Interviewer: The target is a DUF2285 domain-containing protein from Alphaproteobacteria: MSDPADVPGEHIPLDTAELTDYDRAHFKHYIMMLDGDAAGASWQEIMRIVFQVDPDADPARCKRRFDAHLSRARWMTRKGYKQLLDEHR

The starting design is a 66-residue minibinder: MDEELIELLEKVVENGGDERRIEASIAMVISSGGNSKKFVEVLKKVLAFHNLSEETKEFIRKFLSQ

Folding the sequences together gives this model.
């Protein structure tokens, strides 16, 4: 099993209870994904526009990335944003 | 971070987006250093037109009073 490990854009957010540096670097992505999802855009179009990747090149991997990031973006709407509000006080 | 993101947020607000998405999006933009004149204008519209939690309204008002 070969690993293209150094290719940009492969990381996914940690499923953790606290905001991470990865999250802070991806706030724009999260906002855009939530908007596209609410507007009914396909996961392929969201990944193409937001992450600027070709979803057809490796659809299974791209879908996993989409799911993980959207799940994290939704966590931002439930819990994460409150941590931001507390920090900004 | 910038005009594109702020225009997106304005669209969400005008289309009657989910309150949680609006609150989280605003918090994320402010946390990223957003403070443009257009962003301020969008925040004023949000305060006028949306039923946000009092916590979030106070956060926005504090930001606007700076």
């Amino acid at each position: 099993m070969s690993d293209p490990a150094d290719v940009p854009g492969e990381h996914i957010p940690l499923d953790t209870a606290e905001l991470t540096d990865y999250d802070r670097a991806h706030f724009k992505h999260y906002i855009m994904m939530l908007d596209g999802d609410a507007a009914g855009a396909s996961w392929q179009e969201i990944m193409r526009i937001v992450f600027q990747v070709d979803p057809d090149a490796d659809p299974a991997r791209c879908k996993r990335r989409f799911d993980a990031h959207l799940s994290r973006a939704r966590w931002m709407t439930r819990k994460g944003y409150k941590q931001l509000l507390d920090e900004h006080r | 971070m910038d005009e594109e993101l702020i225009e997106l947020l304005e669209k969400v607000v005008e289309n009657g987006g989910d309150e949680r998405r609006i609150e989280a999006s605003i918090a994320m933009v402010i946390s990223s250093g957003g403070n443009s004149k257009k962003f301020v204008e969008v925040l004023k519209k949000v305060l006028a037109f949306h039923n946000l939690s009092e916590e979030t309204k106070e956060f926005i008002r504090k930001f606007l009073s700076q």

How does it sit?

Designer: All structures and binding changes here are a computer's predictions, not observations. The binder's first helix lays L5 and L8 against target K28, I31, M32 and D35, while its E4 and K11 form salt bridges with target K28 and D35. On the second helix, binder R21 also pairs with target D35, M28 nestles among target F27, Y30, I31 and M76, and E23 hydrogen-bonds to target Y81. Binder A27, I30, S31 and F59 cover target L84, L85 and H88.

Interviewer: Hypothetically, would swapping L to I at position 8, R to F at 21 and A to Q at 27 make binding worse or better?

Designer: Much worse, by prediction. The mutant has no reliable placement, so its contacts are unknown. In the parent sequence, L8 touches target I31, M32 and D35, R21 pairs with target D35, and A27 rests on target L84. Phenylalanine cannot form that salt bridge, but any of the swaps could be responsible.

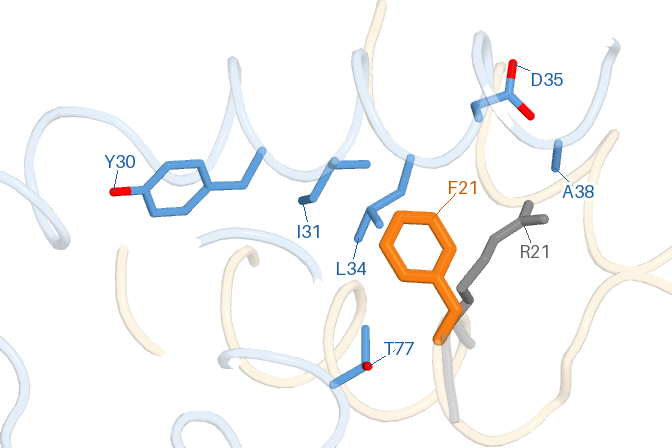
R to F at binder position 21, overlaid on the earlier pose near target L34 and D35, with the old side chain gray, the new one orange and target residues blue. The close-ups each come from a single predicted structure, whose polar contacts are dashed; the text counts only contacts that most of the models share.

Interviewer: Assess whether L to M at position 8, R to N at 20 and A to D at 27 damage binding.

Designer: They do; predicted binding suffers badly, again without a trustworthy pose. R20 only grazes target T77 and R78 beforehand, whereas L8 and A27 lie against hydrophobic residues. A charge beside target L84 could be costly, though that swap isn't isolated.

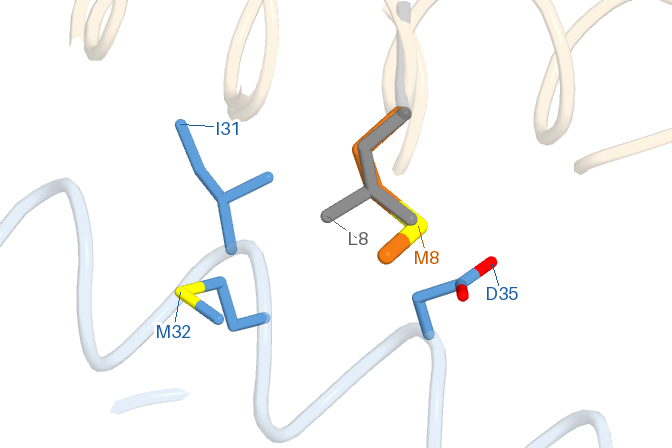
L to M at binder position 8, overlaid on the earlier pose near target I31, M32 and D35.

Interviewer: Should V to R at position 12 be considered a downgrade from the parent sequence?

Designer: Yes, a predicted downgrade. Valine already touches target D35, and arginine adds a salt bridge to it, but binder K11 loses its own. The mutant seems to trade one partner for another.

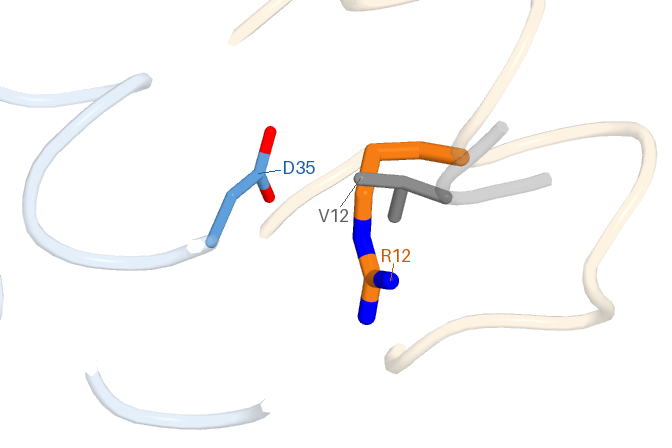
V to R at binder position 12, with target D35.

Interviewer: Report the expected outcome of E to R at position 23.

Designer: Likely much improved, and this becomes the parent sequence. Glutamate hydrogen-bonds to target Y81; arginine still lies against that ring but bonds to the backbone of target T77. Its long, hydrogen-donating side chain plausibly suits a backbone carbonyl. Binder L5 also gains target F27, although K11's salt bridge goes, as does packing by S25 and F59 on target I31 and H88, respectively.

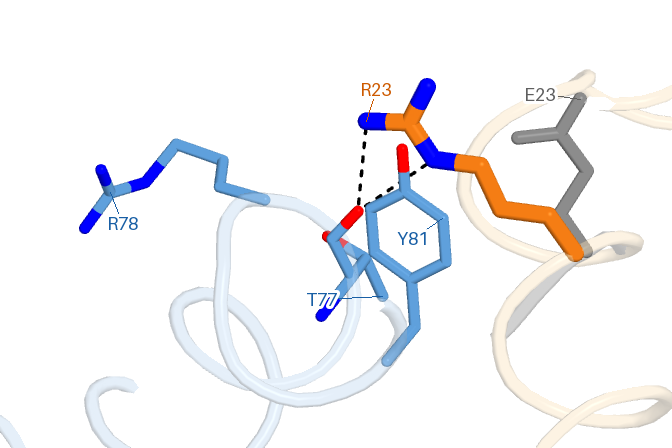
E to R at binder position 23, with target T77, R78 and Y81.

Interviewer: Would S to T at position 25 make binding worse or better?

Designer: Worse, in the model. Serine only brushes target I31 and threonine presses against it, but binder M28 loses target Y30. The extra methyl group may nudge the second helix out of its fit.

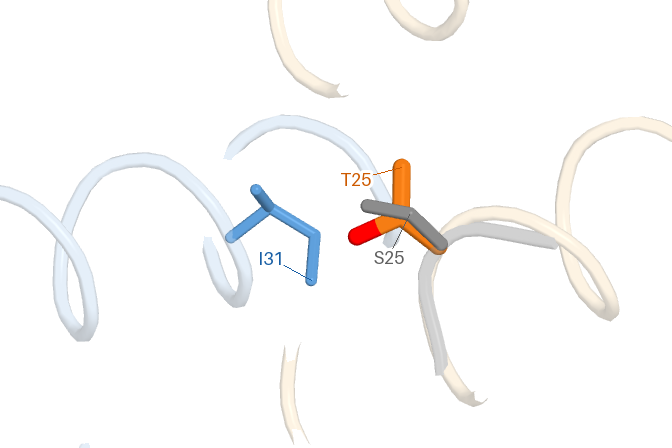
S to T at binder position 25, with target I31.

Interviewer: Assess whether R to E at position 20 damages binding.

Designer: It does; computed binding suffers. Arginine now lies against target R78, so an opposite charge might seem attractive. Yet glutamate forms no salt bridge and merely skims target T77, while binder M28 loses target Y30. Arginine's packing may matter more than its charge.

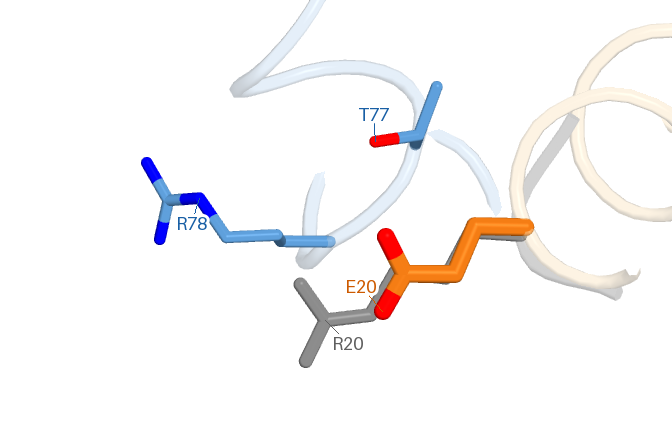
R to E at binder position 20, with target T77 and R78.

Interviewer: With R23 in place, is V to R at position 12 a downgrade?

Designer: Yes, a downgrade is predicted. Valine has no lasting contact here, and arginine gains packing and a salt bridge with target D35. Nothing is lost elsewhere, so the contacts don't explain this result.

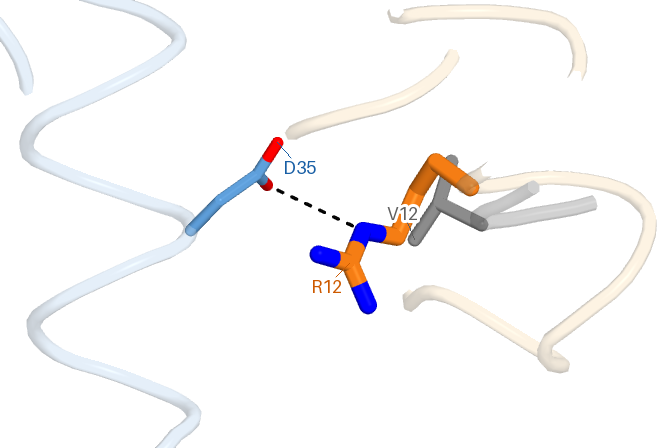
V to R at binder position 12, with target D35.

Interviewer: Report the expected outcome of D to A at position 2, N to R at 15 and A to S at 24.

Designer: Likely improved, and all three are carried forward. Position 2 stays off the target, and position 24 touches target T77 either way. R15 reaches target D35 and forms a salt bridge where asparagine had no stable contact, and binder S25 regains target I31. That bridge is an appealing explanation, but the credit belongs to the set.

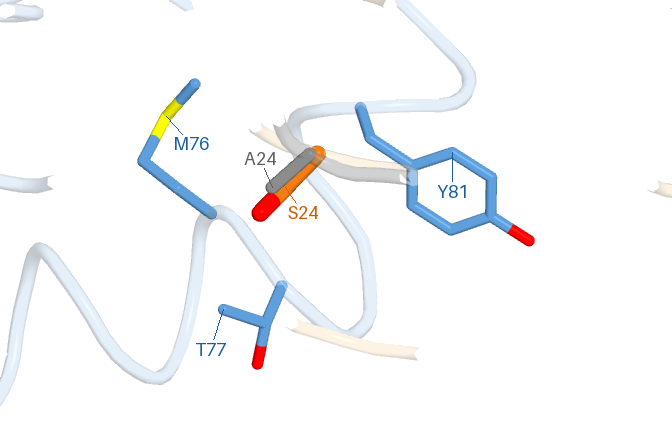
A to S at binder position 24, with target M76, T77 and Y81.

Interviewer: Hypothetically, do V to R at position 12, E to R at 19 and R to E at 20 worsen binding or improve it?

Designer: They are predicted to worsen it sharply. Where valine grazes target I31 and D35, R12 bonds to the former's backbone and pairs with the latter, but binder R15 loses D35. Position 19 remains out of contact, and E20 gives up target R78. Binder L8 also leaves target K28, and a new bond from binder R21 to the backbone of target L34 evidently doesn't compensate.

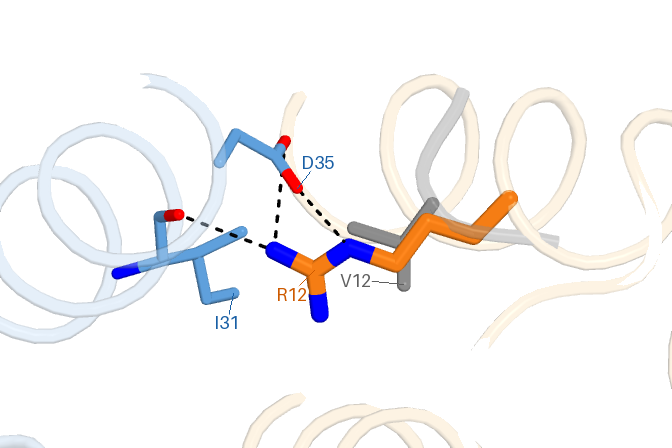
V to R at binder position 12, with target I31 and D35.

Interviewer: Assess whether V to R at position 12, S to V at 25 and A to I at 27 damage binding.

Designer: They do; modelled binding suffers heavily. R12 again takes target D35 as R15 lets go, and binder R20 loses target R78. V25 keeps target I31, and I27 keeps target Y81, L84 and L85. The larger side chains find no new partners and may simply crowd the interface.

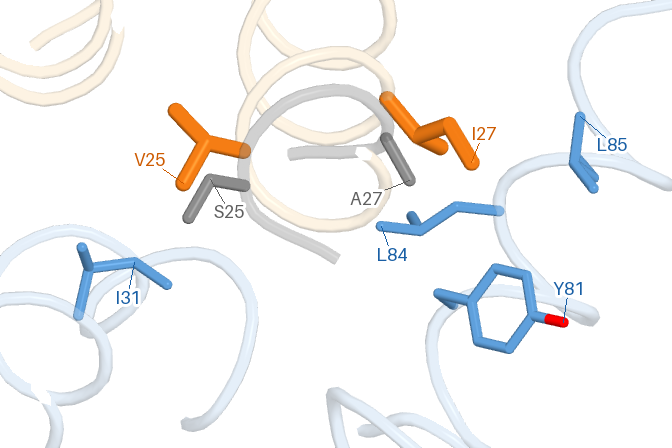
A to I at binder position 27 and S to V at 25, with target I31, Y81, L84 and L85.

Interviewer: Should we consider E to K at position 7, V to R at 12 and K to R at 57 a downgrade?

Designer: Yes, according to the prediction. Positions 7 and 57 have no persistent contact before or after. R12 engages target D35 and the backbone of I31, while binder R15 loses D35 and L8 loses target K28. The two arginines appear to compete, though R12 also fares poorly without R15.

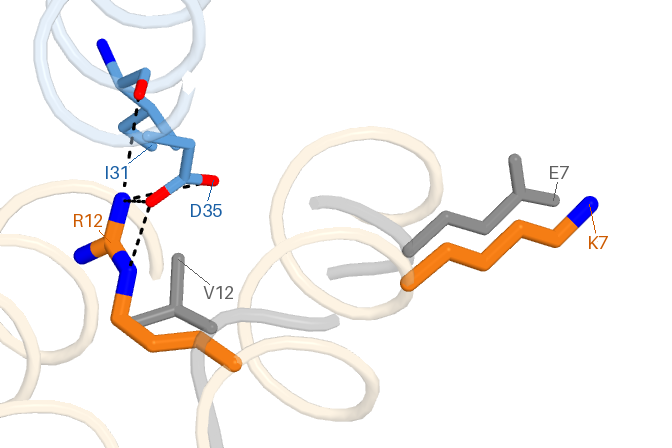
V to R at binder position 12 and E to K at 7, with target I31 and D35.

Interviewer: Report the expected outcome of R to D at position 23, S to A at 24 and F to K at 59.

Designer: Likely severely impaired. The short aspartate loses arginine's bond to target T77 and hardly reaches target Y81. A24 still touches target T77, while K59 contacts target Y81 in place of phenylalanine's hydrophobic partner, L85. Binder S31 gains a hydrogen bond to target R24, but binder R20 loses target R78. Several losses probably add up.

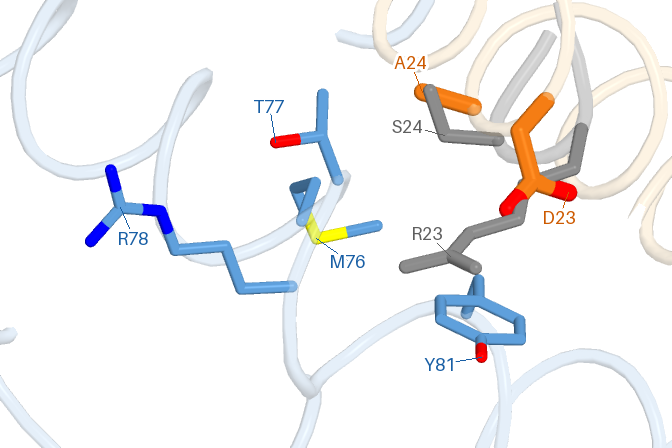
R to D at binder position 23 and S to A at 24, with target M76, T77, R78 and Y81.

Interviewer: Would L to I at position 8, R to M at 15 and R to K at 20 make binding worse or better?

Designer: Far worse, as computed. Isoleucine keeps leucine's partners, target K28, I31 and M32. Uncharged M15 abandons target D35, K20 slips from target R78 to a glancing touch on T77, and binder M28 loses target Y30. The missing arginine contacts are plausible causes, but I can't separate them.

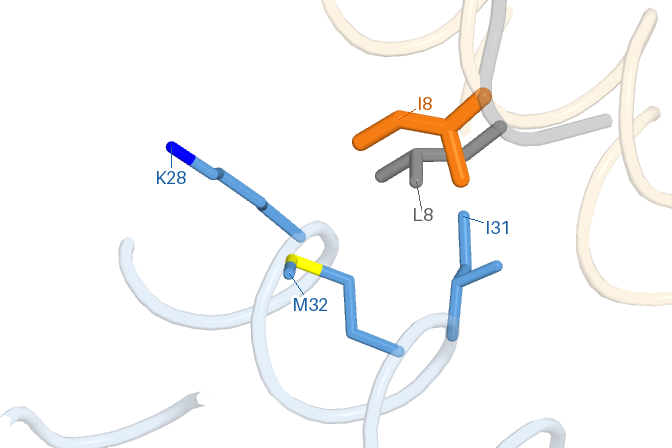
L to I at binder position 8, with target K28, I31 and M32.

Interviewer: Assess whether M to D at position 1 damages binding.

Designer: It doesn't; predicted binding is about the same, and the parent sequence stays. Neither residue engages the target from this terminal loop. Binder R20 comes near the like charge of target R78, with no apparent cost.

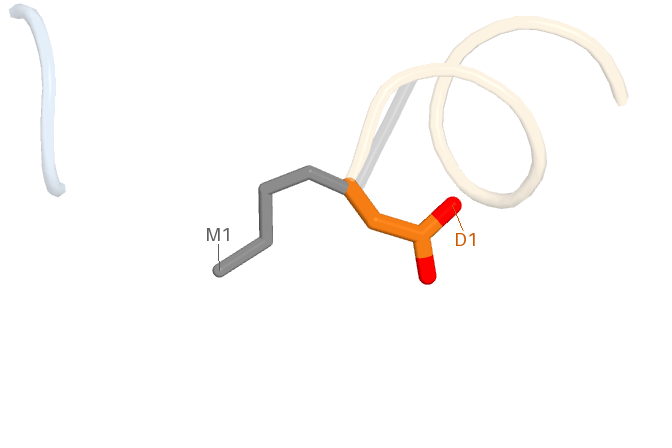
M to D at binder position 1, with no target residue close enough to draw.

Interviewer: Is V to A at position 46 a downgrade?

Designer: No, essentially a lateral move in the model, and it isn't kept. This position on the third helix makes no sustained target contact with either side chain.

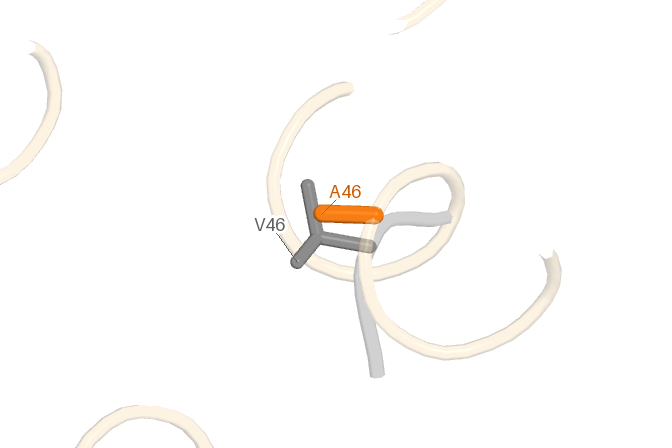
V to A at binder position 46, with no target residue close enough to draw.

Interviewer: Report the expected outcome of E to D at position 4, S to I at 24 and S to L at 31.

Designer: Likely greatly impaired. The shorter D4 loses the salt bridge to target K28. I24 spreads from target T77 onto M76 and Y81, L31 exchanges target L84 for L19, F27 and L85, and binder I30 gains target L85. However, binder R15, S25 and A27 lose packing on target D35, I31 and L84, respectively. The added bulk may shift the whole helix.

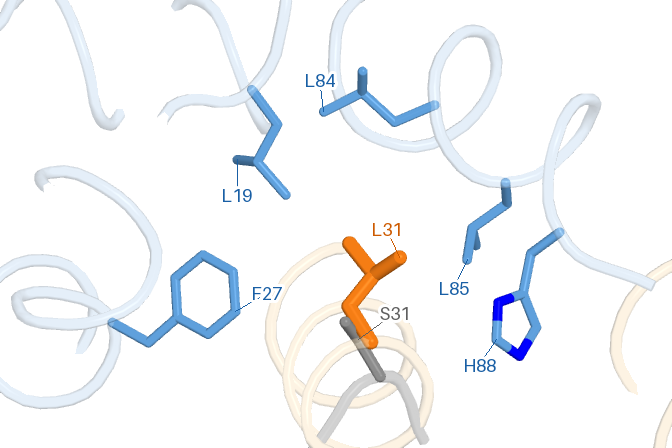
S to L at binder position 31, with target L19, F27, L84, L85 and H88.

Interviewer: Hypothetically, would R to E at position 23 make binding worse or better?

Designer: Worse, by prediction. Glutamate hydrogen-bonds to target Y81 in place of the T77 backbone. Binder S24 and F59 gain target Y81 and H88, but binder R20 and M28 lose target R78 and Y30. This reversal supports arginine's value here.

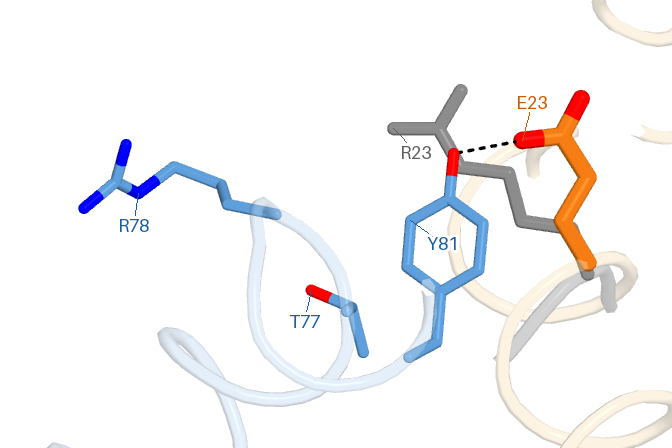
R to E at binder position 23, with target T77, R78 and Y81.

Interviewer: Which design is best overall?

Designer: The one with D to A at position 2, N to R at 15, E to R at 23 and A to S at 24. It is predicted to bind far better than the start, with a confidently modelled interface: MAEELIELLEKVVERGGDERRIRSSIAMVISSGGNSKKFVEVLKKVLAFHNLSEETKEFIRKFLSQ

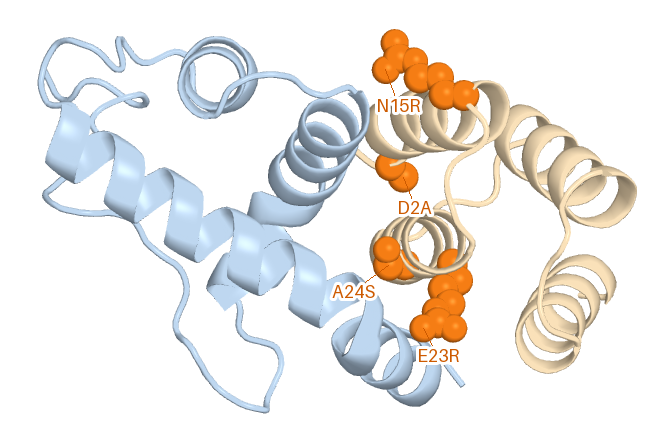
The final complex, with the target pale blue, the binder pale orange and side chains that differ from the start as orange spheres.

Interviewer: What does this target want from a binder?

Designer: The predictions most clearly favor arginine at binder position 23, lying against target Y81 and bonding to the T77 backbone. They also favor R20 against target R78. The best design meets target D35 with R15 and R21, and target K28 with the long, acidic E4, though none of those is tested alone.

Hydrophobic side chains supply much of the rest: L5 and L8 against target F27, K28, I31 and M32, M28 among target F27, Y30, I31 and M76, and I30 and F59 over target H88 and L85. Small residues appear preferable at binder positions 24, 25, 27 and 31, although only 25 has a swap of its own.

The predictions argue against arginine at 12, acids at 20 or 23, and added bulk on that close-fitting face of the second helix. An extra salt bridge or packing contact is not enough to recommend a swap, especially when existing contacts give way.